# Interface mutations in a minibinder against a Rieske domain-containing protein

The target was a Rieske domain-containing protein from Ktedonobacterales.

Target sequence: MQYHVCHESDIPRGERRSYTVKNIPITLIHSEHGEFYAIYSICPHQRGPLGEGTLTGLTEANQPGDEFGYSRAGEIIRCPWHSFAFDVTTGSCLTAPDKYRVRTYQVKVDKQEVFLEI

Starting binder sequence: QSFAENLREMIKLVEESKKNAPDKKEYDRLLRQLKQILKDPDDTSPEQQDKFQDAMDKVAMIFEDDEEMNKLVRQLRSLQYEMIGQ

Here is the predicted structure of the unmutated complex.
Amino acid sequence: MQYHVCHESDIPRGERRSYTVKNIPITLIHSEHGEFYAIYSICPHQRGPLGEGTLTGLTEANQPGDEFGYSRAGEIIRCPWHSFAFDVTTGSCLTAPDKYRVRTYQVKVDKQEVFLEI
Amino acid sequence: QSFAENLREMIKLVEESKKNAPDKKEYDRLLRQLKQILKDPDDTSPEQQDKFQDAMDKVAMIFEDDEEMNKLVRQLRSLQYEMIGQ
């Protein structure tokens, strides 16, 4: 089922906004690269408000070559309570992927309108 | 009430609603999913988390206007998260 949520301009790049869609608390994320993602808004660690989290990318040593790189801007969300970080594209927790995962939802954009598939 | 007890209650409510449903196929699929989760209610693996969340989304959509069921969905999601966080 496809559900209309908002216009893409309601969420500028690098921002996120929380919605209730069919009684499900969902957070829409507009990445720095112009893609939309959607996650369940509640952190699996002690039910913190993941949807109010800080959006970041990844800072790591470069791939082979040892230079620092920054990638995936706006694709990582950090819960504000205990700073567990989640990959919004997969729902996996970066530091505890075998324990914590958050539900993700497929997002479609059609003529600048944002839809969720549930 | 435990996770398993709440899940059994949800299954009972879905079975009761199925009796009067004009199309039973969607209910049968949901019941199979819920019963599969009940076979190992203590499993907190990410794969089980995915299965559980998919089933809860289906219940929320099918029973959108059912306050009792929506409360049960919220309770089950909360209990599953508590089990993961232990």

All structures and binding effects described here were computed, and none was measured.

## The acidic face of helix 3 and the following loop

Introduced together into the starting binder, Gln53 to Asp, Asp57 to Glu and Ser78 to Asp were a predicted setback for binding. Asp57 had formed a salt bridge with target Arg103, hydrogen-bonded to target Tyr105 and packed against target Ile24, Tyr105 and Ile118. Glu57 kept only the salt bridge, and binder Asp50, Ala60 and Met61 also lost packing. Contacts at positions 53 and 78 were unchanged, suggesting that the longer acid at 57 fitted poorly. The starting design remained the parent.

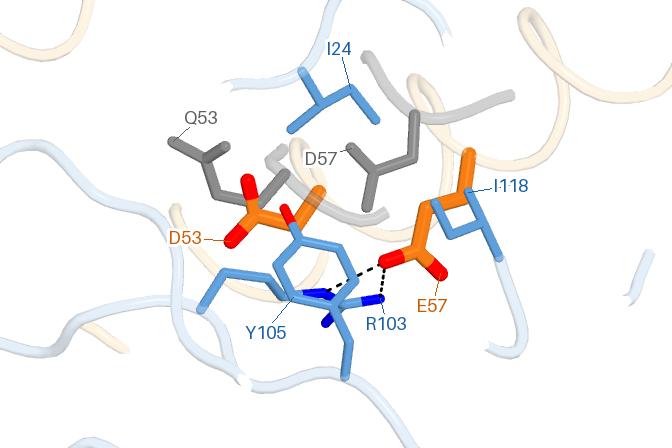
Asp57 to Glu and Gln53 to Asp near target Ile24, Arg103, Tyr105 and Ile118, with old side chains gray, new ones orange and target residues blue. Here and below, any dashes link polar atoms that lie close in one sampled model; the text follows the consensus of the predictions, so the two can differ.

Asp54 to Arg, Glu64 to Ser and Asn70 to Gln pushed predicted binding sharply downward. The two acids had paired with target Arg103 and Lys22, respectively, while Asn70 only grazed target Asn23. The variant could not be placed reliably on the target, perhaps because it removed both acids and brought a positive charge toward Arg103.

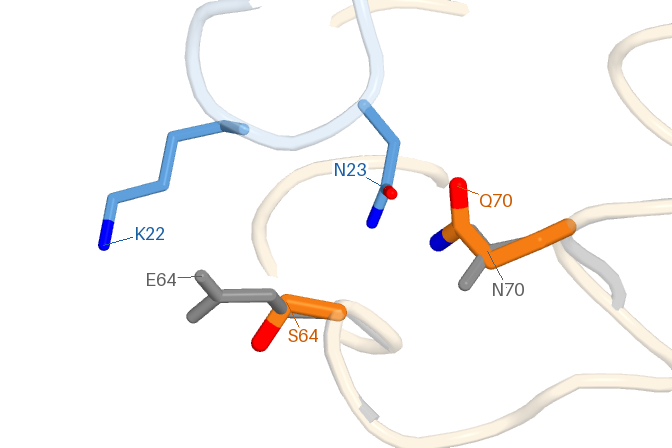
Glu64 to Ser and Asn70 to Gln, overlaid on the parent's pose beside target Lys22 and Asn23.

Introducing Asp57 to Asn, Glu64 to Arg and Arg77 to Lys greatly decreased predicted affinity. No dependable binding geometry emerged. Asn preserved the size of Asp57 but lacked the charge that paired with target Arg103, and Arg64 may have repelled target Lys22. The effect of shortening Arg77, which had rested against target Tyr40, could not be separated.

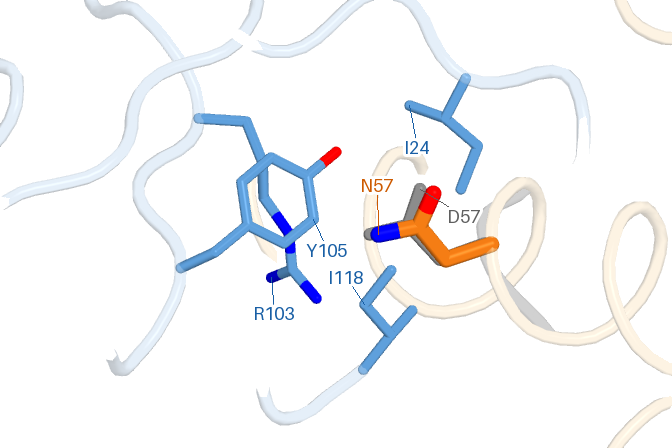
Asp57 to Asn, overlaid on the parent's pose among target Ile24, Arg103, Tyr105 and Ile118.

## The surface formed by helices 3 and 4

With Asp50 to Val, Tyr81 to Asn and Ile84 to Arg, the modelled grip was far looser than before. Asp50 had formed a salt bridge with target Arg101, and Ile84 had lain against target Lys99 and Tyr100. Tyr81 had covered target Tyr40, Ile42, Cys43, Pro44 and Arg47, hydrogen-bonding to the Ile42 backbone. The new contacts were uncertain, but removing an acid and adding a base probably suited this positively charged surface poorly.

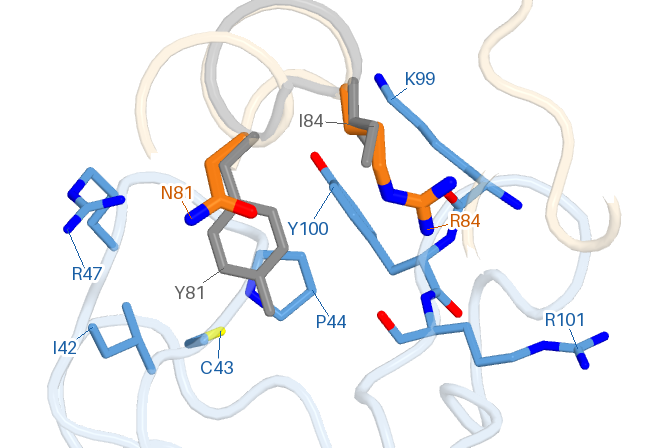
Tyr81 to Asn and Ile84 to Arg, overlaid on the parent's pose near target Ile42, Pro44, Arg47, Lys99 and Tyr100.

Asp57 to Tyr, Tyr81 to Val and Gln86 to Asp were a large setback for computed binding. The complex was poorly defined. A bulky, neutral ring could not reproduce the salt bridge from Asp57 to target Arg103, and Val offered less packing surface than Tyr81. Gln86 had only brushed target Lys99, so it had little contact to lose.

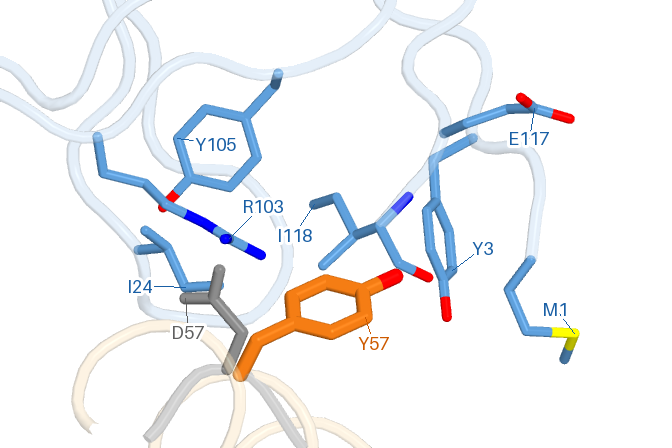
Asp57 to Tyr, overlaid on the parent's pose near target Tyr3, Ile24, Arg103, Tyr105 and Ile118.

Met61 to Lys with Arg77 to Lys drove predicted binding steeply downward. Met61 had packed against target Tyr3 and Ile118, and Arg77 against target Tyr40. With no reliable arrangement to inspect, two explanations remained plausible: a charge at 61 was costly beside hydrophobic residues, or Lys77 lacked the flat guanidinium group that suits an aromatic neighbour.

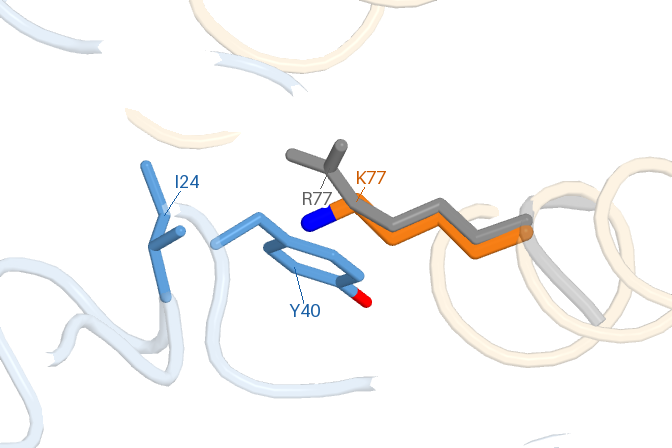
Arg77 to Lys, overlaid on the parent's pose near target Ile24 and Tyr40.

Introducing Asp50 to Ala and Ile84 to Gln greatly reduced expected affinity. Ala could not pair with target Arg101, and Gln put a polar amide where Ile had packed against target Lys99 and Tyr100. Either change could have mattered, and the variant's placement was unresolved.

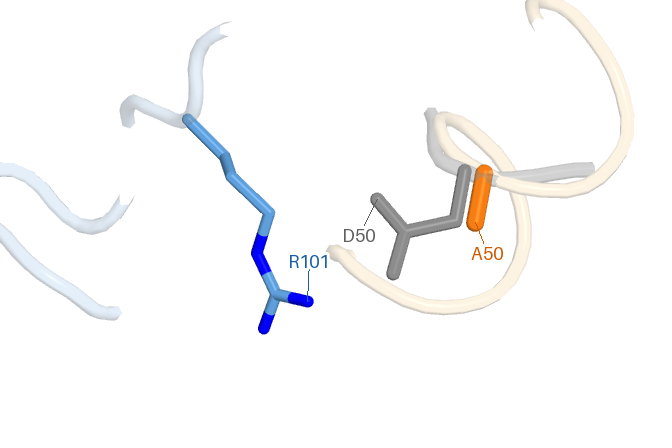
Asp50 to Ala, overlaid on the parent's pose beside target Arg101.

The variant carrying Asp57 to Tyr and Arg77 to Asp had a much looser predicted grip. It again removed an acid facing target Arg103, while the short Asp77 seemed unlikely to reproduce arginine's packing against target Tyr40. No trustworthy geometry was available to distinguish these effects.

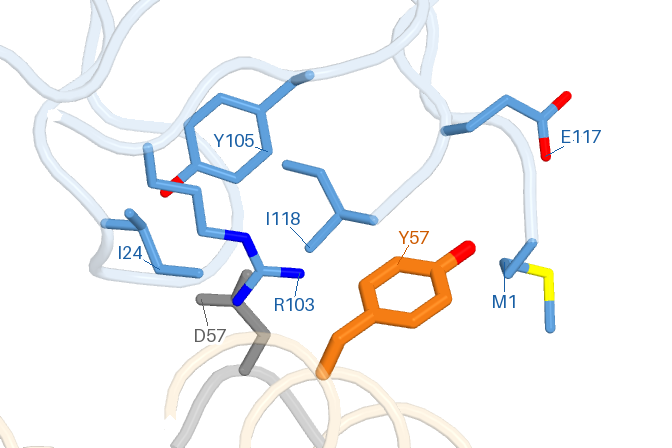
Asp57 to Tyr near target Ile24, Arg103, Tyr105 and Ile118.

Asp50 to Asn and Tyr81 to Met together were a major predicted setback. Asn removed the charge facing target Arg101 with little change in shape. Met remained hydrophobic but had neither tyrosine's ring nor its hydroxyl for bonding to the backbone of target Ile42. The variant's own contacts could not be assigned.

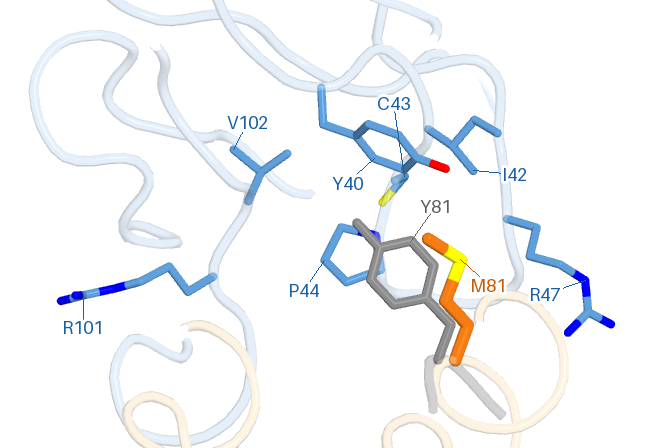
Tyr81 to Met near target Tyr40, Ile42, Cys43, Pro44 and Arg47.

Gln49 to Lys and Asp57 to Glu sent computed binding far below the parent's. Gln49 had hydrogen-bonded to the backbone of target Lys99 and Arg101. An amide can both donate and accept such bonds, whereas lysine only donates and adds positive charge. This may have compounded a poor fit of Glu57, although the modelled complex was too uncertain to show it.

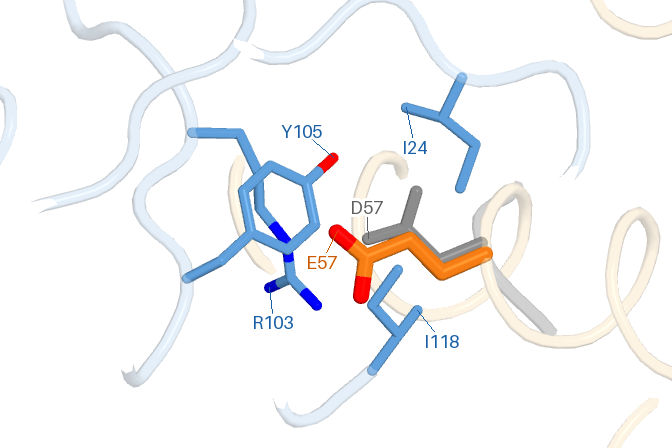
Asp57 to Glu, overlaid on the parent's pose among target Ile24, Arg103, Tyr105 and Ile118.

Introducing Asp57 to Leu and Gly85 to Leu sharply decreased predicted affinity. Leu57 could form neither the salt bridge to target Arg103 nor the hydrogen bond to target Tyr105. Leu85 added bulk where glycine had scarcely met target Lys99 and Tyr100, but without a settled structure any crowding remained conjecture.

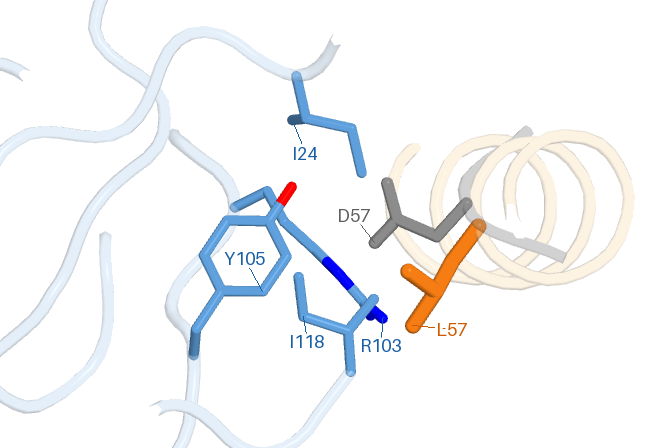
Asp57 to Leu, overlaid on the parent's pose among target Ile24, Arg103, Tyr105 and Ile118.

With Pro46 to Arg and Ser78 to Trp, the modelled hold was much weaker. Pro46 had packed against target Asp98, and Ser78 had lightly touched target Arg47. No convincing placement was found. Arg46 may have been repelled by target Lys99 and Arg101, or the large Trp78 may have been hard to accommodate.

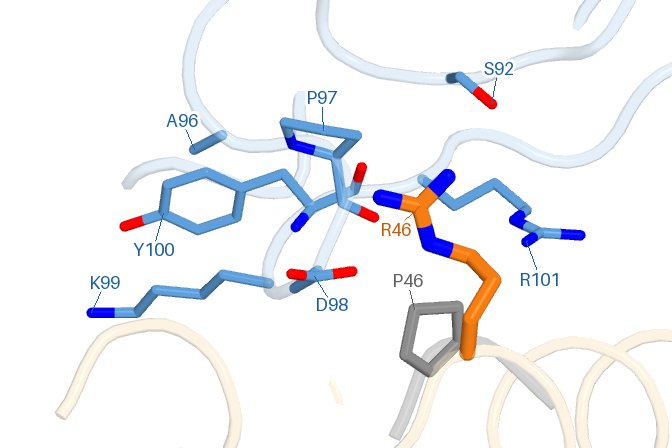
Pro46 to Arg, overlaid on the parent's pose near target Pro97, Asp98, Lys99 and Arg101.

Asp57 to Gln with Tyr81 to Phe was a severe setback for predicted binding. Gln lacked the charge to pair with target Arg103, and Phe kept the ring but lacked a hydroxyl for the backbone of target Ile42. The binding geometry was indeterminate, and neither mutation could be singled out.

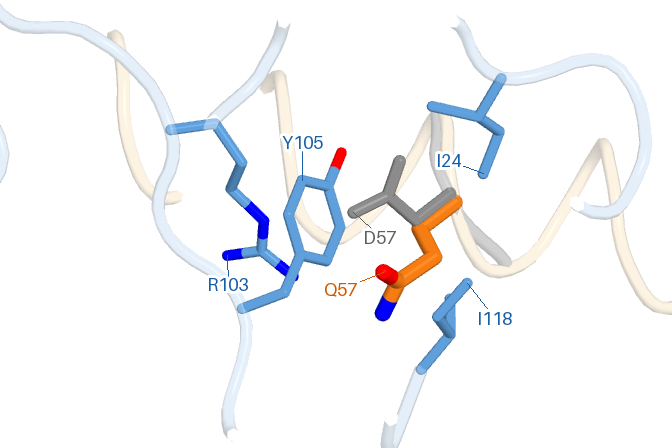
Asp57 to Gln, overlaid on the parent's pose among target Ile24, Arg103, Tyr105 and Ile118.

Ala60 to Ser and Ser78 to Glu pushed predicted binding upward. Ser60 retained alanine's packing against target Ile24, while Glu78 packed against target Arg47, which Ser78 had hardly reached. The earlier Asp78 had also made only marginal contact, so glutamate's length and negative charge plausibly helped, though its effect was not isolated. This variant became the parent.

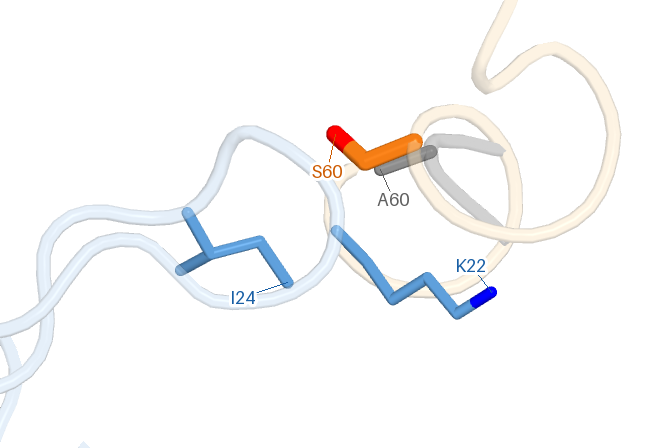
Ala60 to Ser beside target Lys22 and Ile24.

## Positions facing target Arg103 and Lys22

Introducing Gln53 to Leu, Asp54 to Asn and Glu82 to Ser greatly decreased computed affinity. In the parent, Gln53 lay against target Arg103, Asp54 formed a salt bridge with it, and Glu82 formed another with target Arg47. Removing two acids from opposite these arginines was a likely cause, but the new contacts were not established.

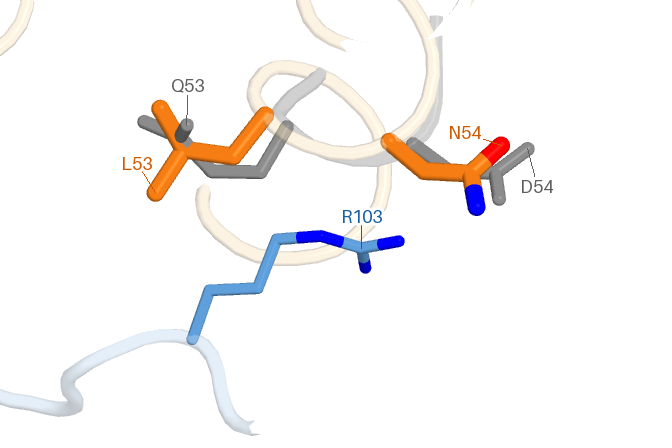
Gln53 to Leu and Asp54 to Asn beside target Arg103.

The variant with Met61 to Val and Glu64 to Asp had a tighter predicted grip than before. In this parent, Met61 packed against target Lys22 and Ile118; the compact, branched Val kept both and added target Tyr3. Asp64 preserved the packing and salt bridge with target Lys22 and the backbone hydrogen bond to target Asn23, and gained another hydrogen bond to Asn23. The shorter side chains may have let this region seat more closely. Both were carried forward.

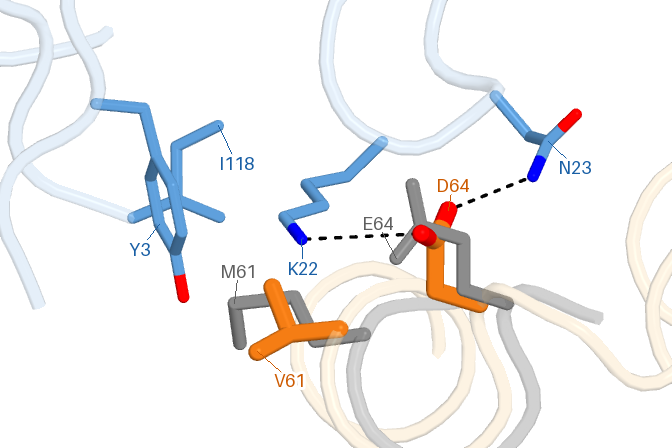
Met61 to Val and Glu64 to Asp near target Tyr3, Lys22, Asn23 and Ile118.

## Helix 4 and the middle of helix 3

Introduced into this parent, Gln53 to Leu and Arg77 to Met were a large predicted setback. The original residues had packed against target Arg103 and Tyr40, respectively. Their nonpolar replacements yielded no well-defined complex, suggesting that at least one site needed more than hydrophobic bulk.

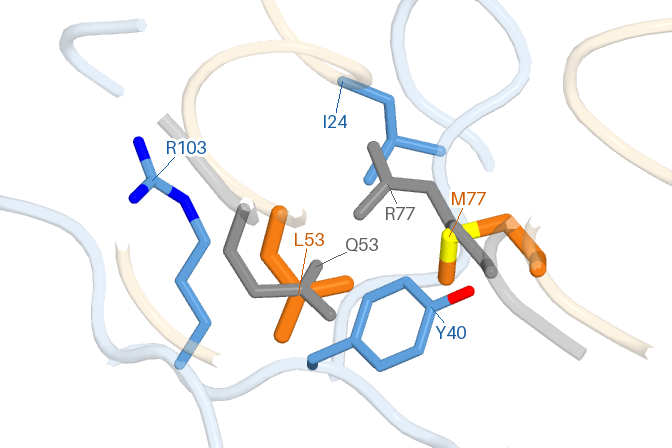
Arg77 to Met and Gln53 to Leu near target Ile24, Tyr40 and Arg103.

Arg74 to Gln, Tyr81 to Ile and Gly85 to Asn moved predicted binding upward. Position 74 made no persistent contact before or after. Ile81 kept only the packing against target Pro44 and Arg47. Asn85, however, replaced glycine's faint contacts with hydrogen bonds to target Tyr100 and the backbone of target Pro44 and His45, and packed against His45.

Elsewhere, binder Pro46 gained packing against target Lys99 and Arg101, and binder Gln49 gained a hydrogen bond to the Arg101 backbone. Binder Asn70 and Ile84 lost packing against target Asn23 and Lys99, respectively. The bonds from Asn85 may have more than offset the missing ring, although no variant tested that mutation alone. All three mutations entered the parent.

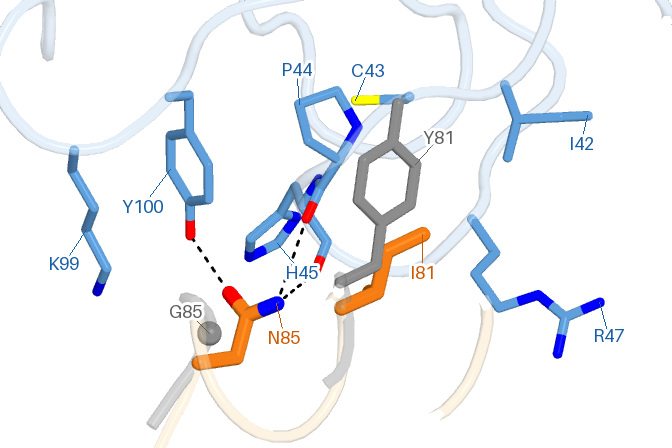
Tyr81 to Ile and Gly85 to Asn near target Ile42, Pro44, His45, Arg47 and Tyr100.

Introducing Asp54 to Glu and Asn70 to Gln left predicted affinity about unchanged. Glu54 still packed against target Arg103 but lost the salt bridge, while the longer Gln70 turned a glancing contact with target Asn23 into packing. Binder Val61 lost packing against target Tyr3 and Ile118, as did binder Asn85 against target His45. The contacts did not explain why these losses cost so little. The parent was retained.

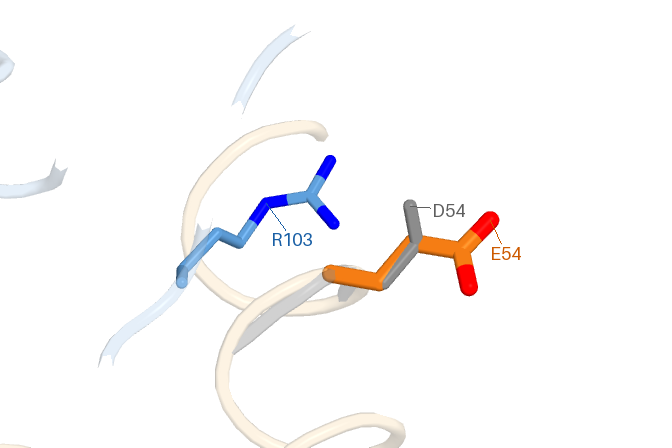
Asp54 to Glu beside target Arg103.

## The interface as a whole

The best design combined Ala60 to Ser, Met61 to Val, Glu64 to Asp, Arg74 to Gln, Ser78 to Glu, Tyr81 to Ile and Gly85 to Asn. It was predicted to bind far better than the starting design, through a confidently modelled interface.

Final binder sequence: QSFAENLREMIKLVEESKKNAPDKKEYDRLLRQLKQILKDPDDTSPEQQDKFQDAMDKVSVIFDDDEEMNKLVQQLRELQIEMINQ

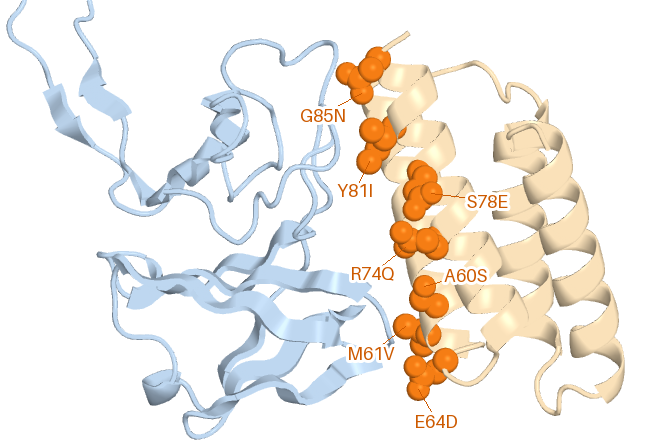
The final complex, with the target pale blue, the binder pale orange and side chains that differ from the start as orange spheres.

The predictions favored a binder that met this target's basic residues with well-placed acids: Asp50 at target Arg101, Asp54 and Asp57 at Arg103, Asp64 at Lys22, and Glu78 at Arg47. Length appeared to matter alongside charge. Every variant that replaced Asp57 fared worse, even with Glu, whereas Glu was tolerated at 54 and made closer contact than Asp at 78.

Around these charges, the predictions favored amides at binder positions 49, 53 and 85, which hydrogen-bonded to the target backbone. Packing came from binder Pro46, a small residue at 60, branched hydrophobic residues at 61, 81 and 84, and Arg77 against target Tyr40. The ring at 81 was dispensable only in the variant that combined Ile81 with Gln74 and Asn85.

Because mutations always came in groups, these preferences remained inferences. On that basis, the predictions argued against neutralizing or reversing the interface acids, adding positive charge near the target's lysines and arginines, putting polar residues at 61 or 84, and replacing Arg77.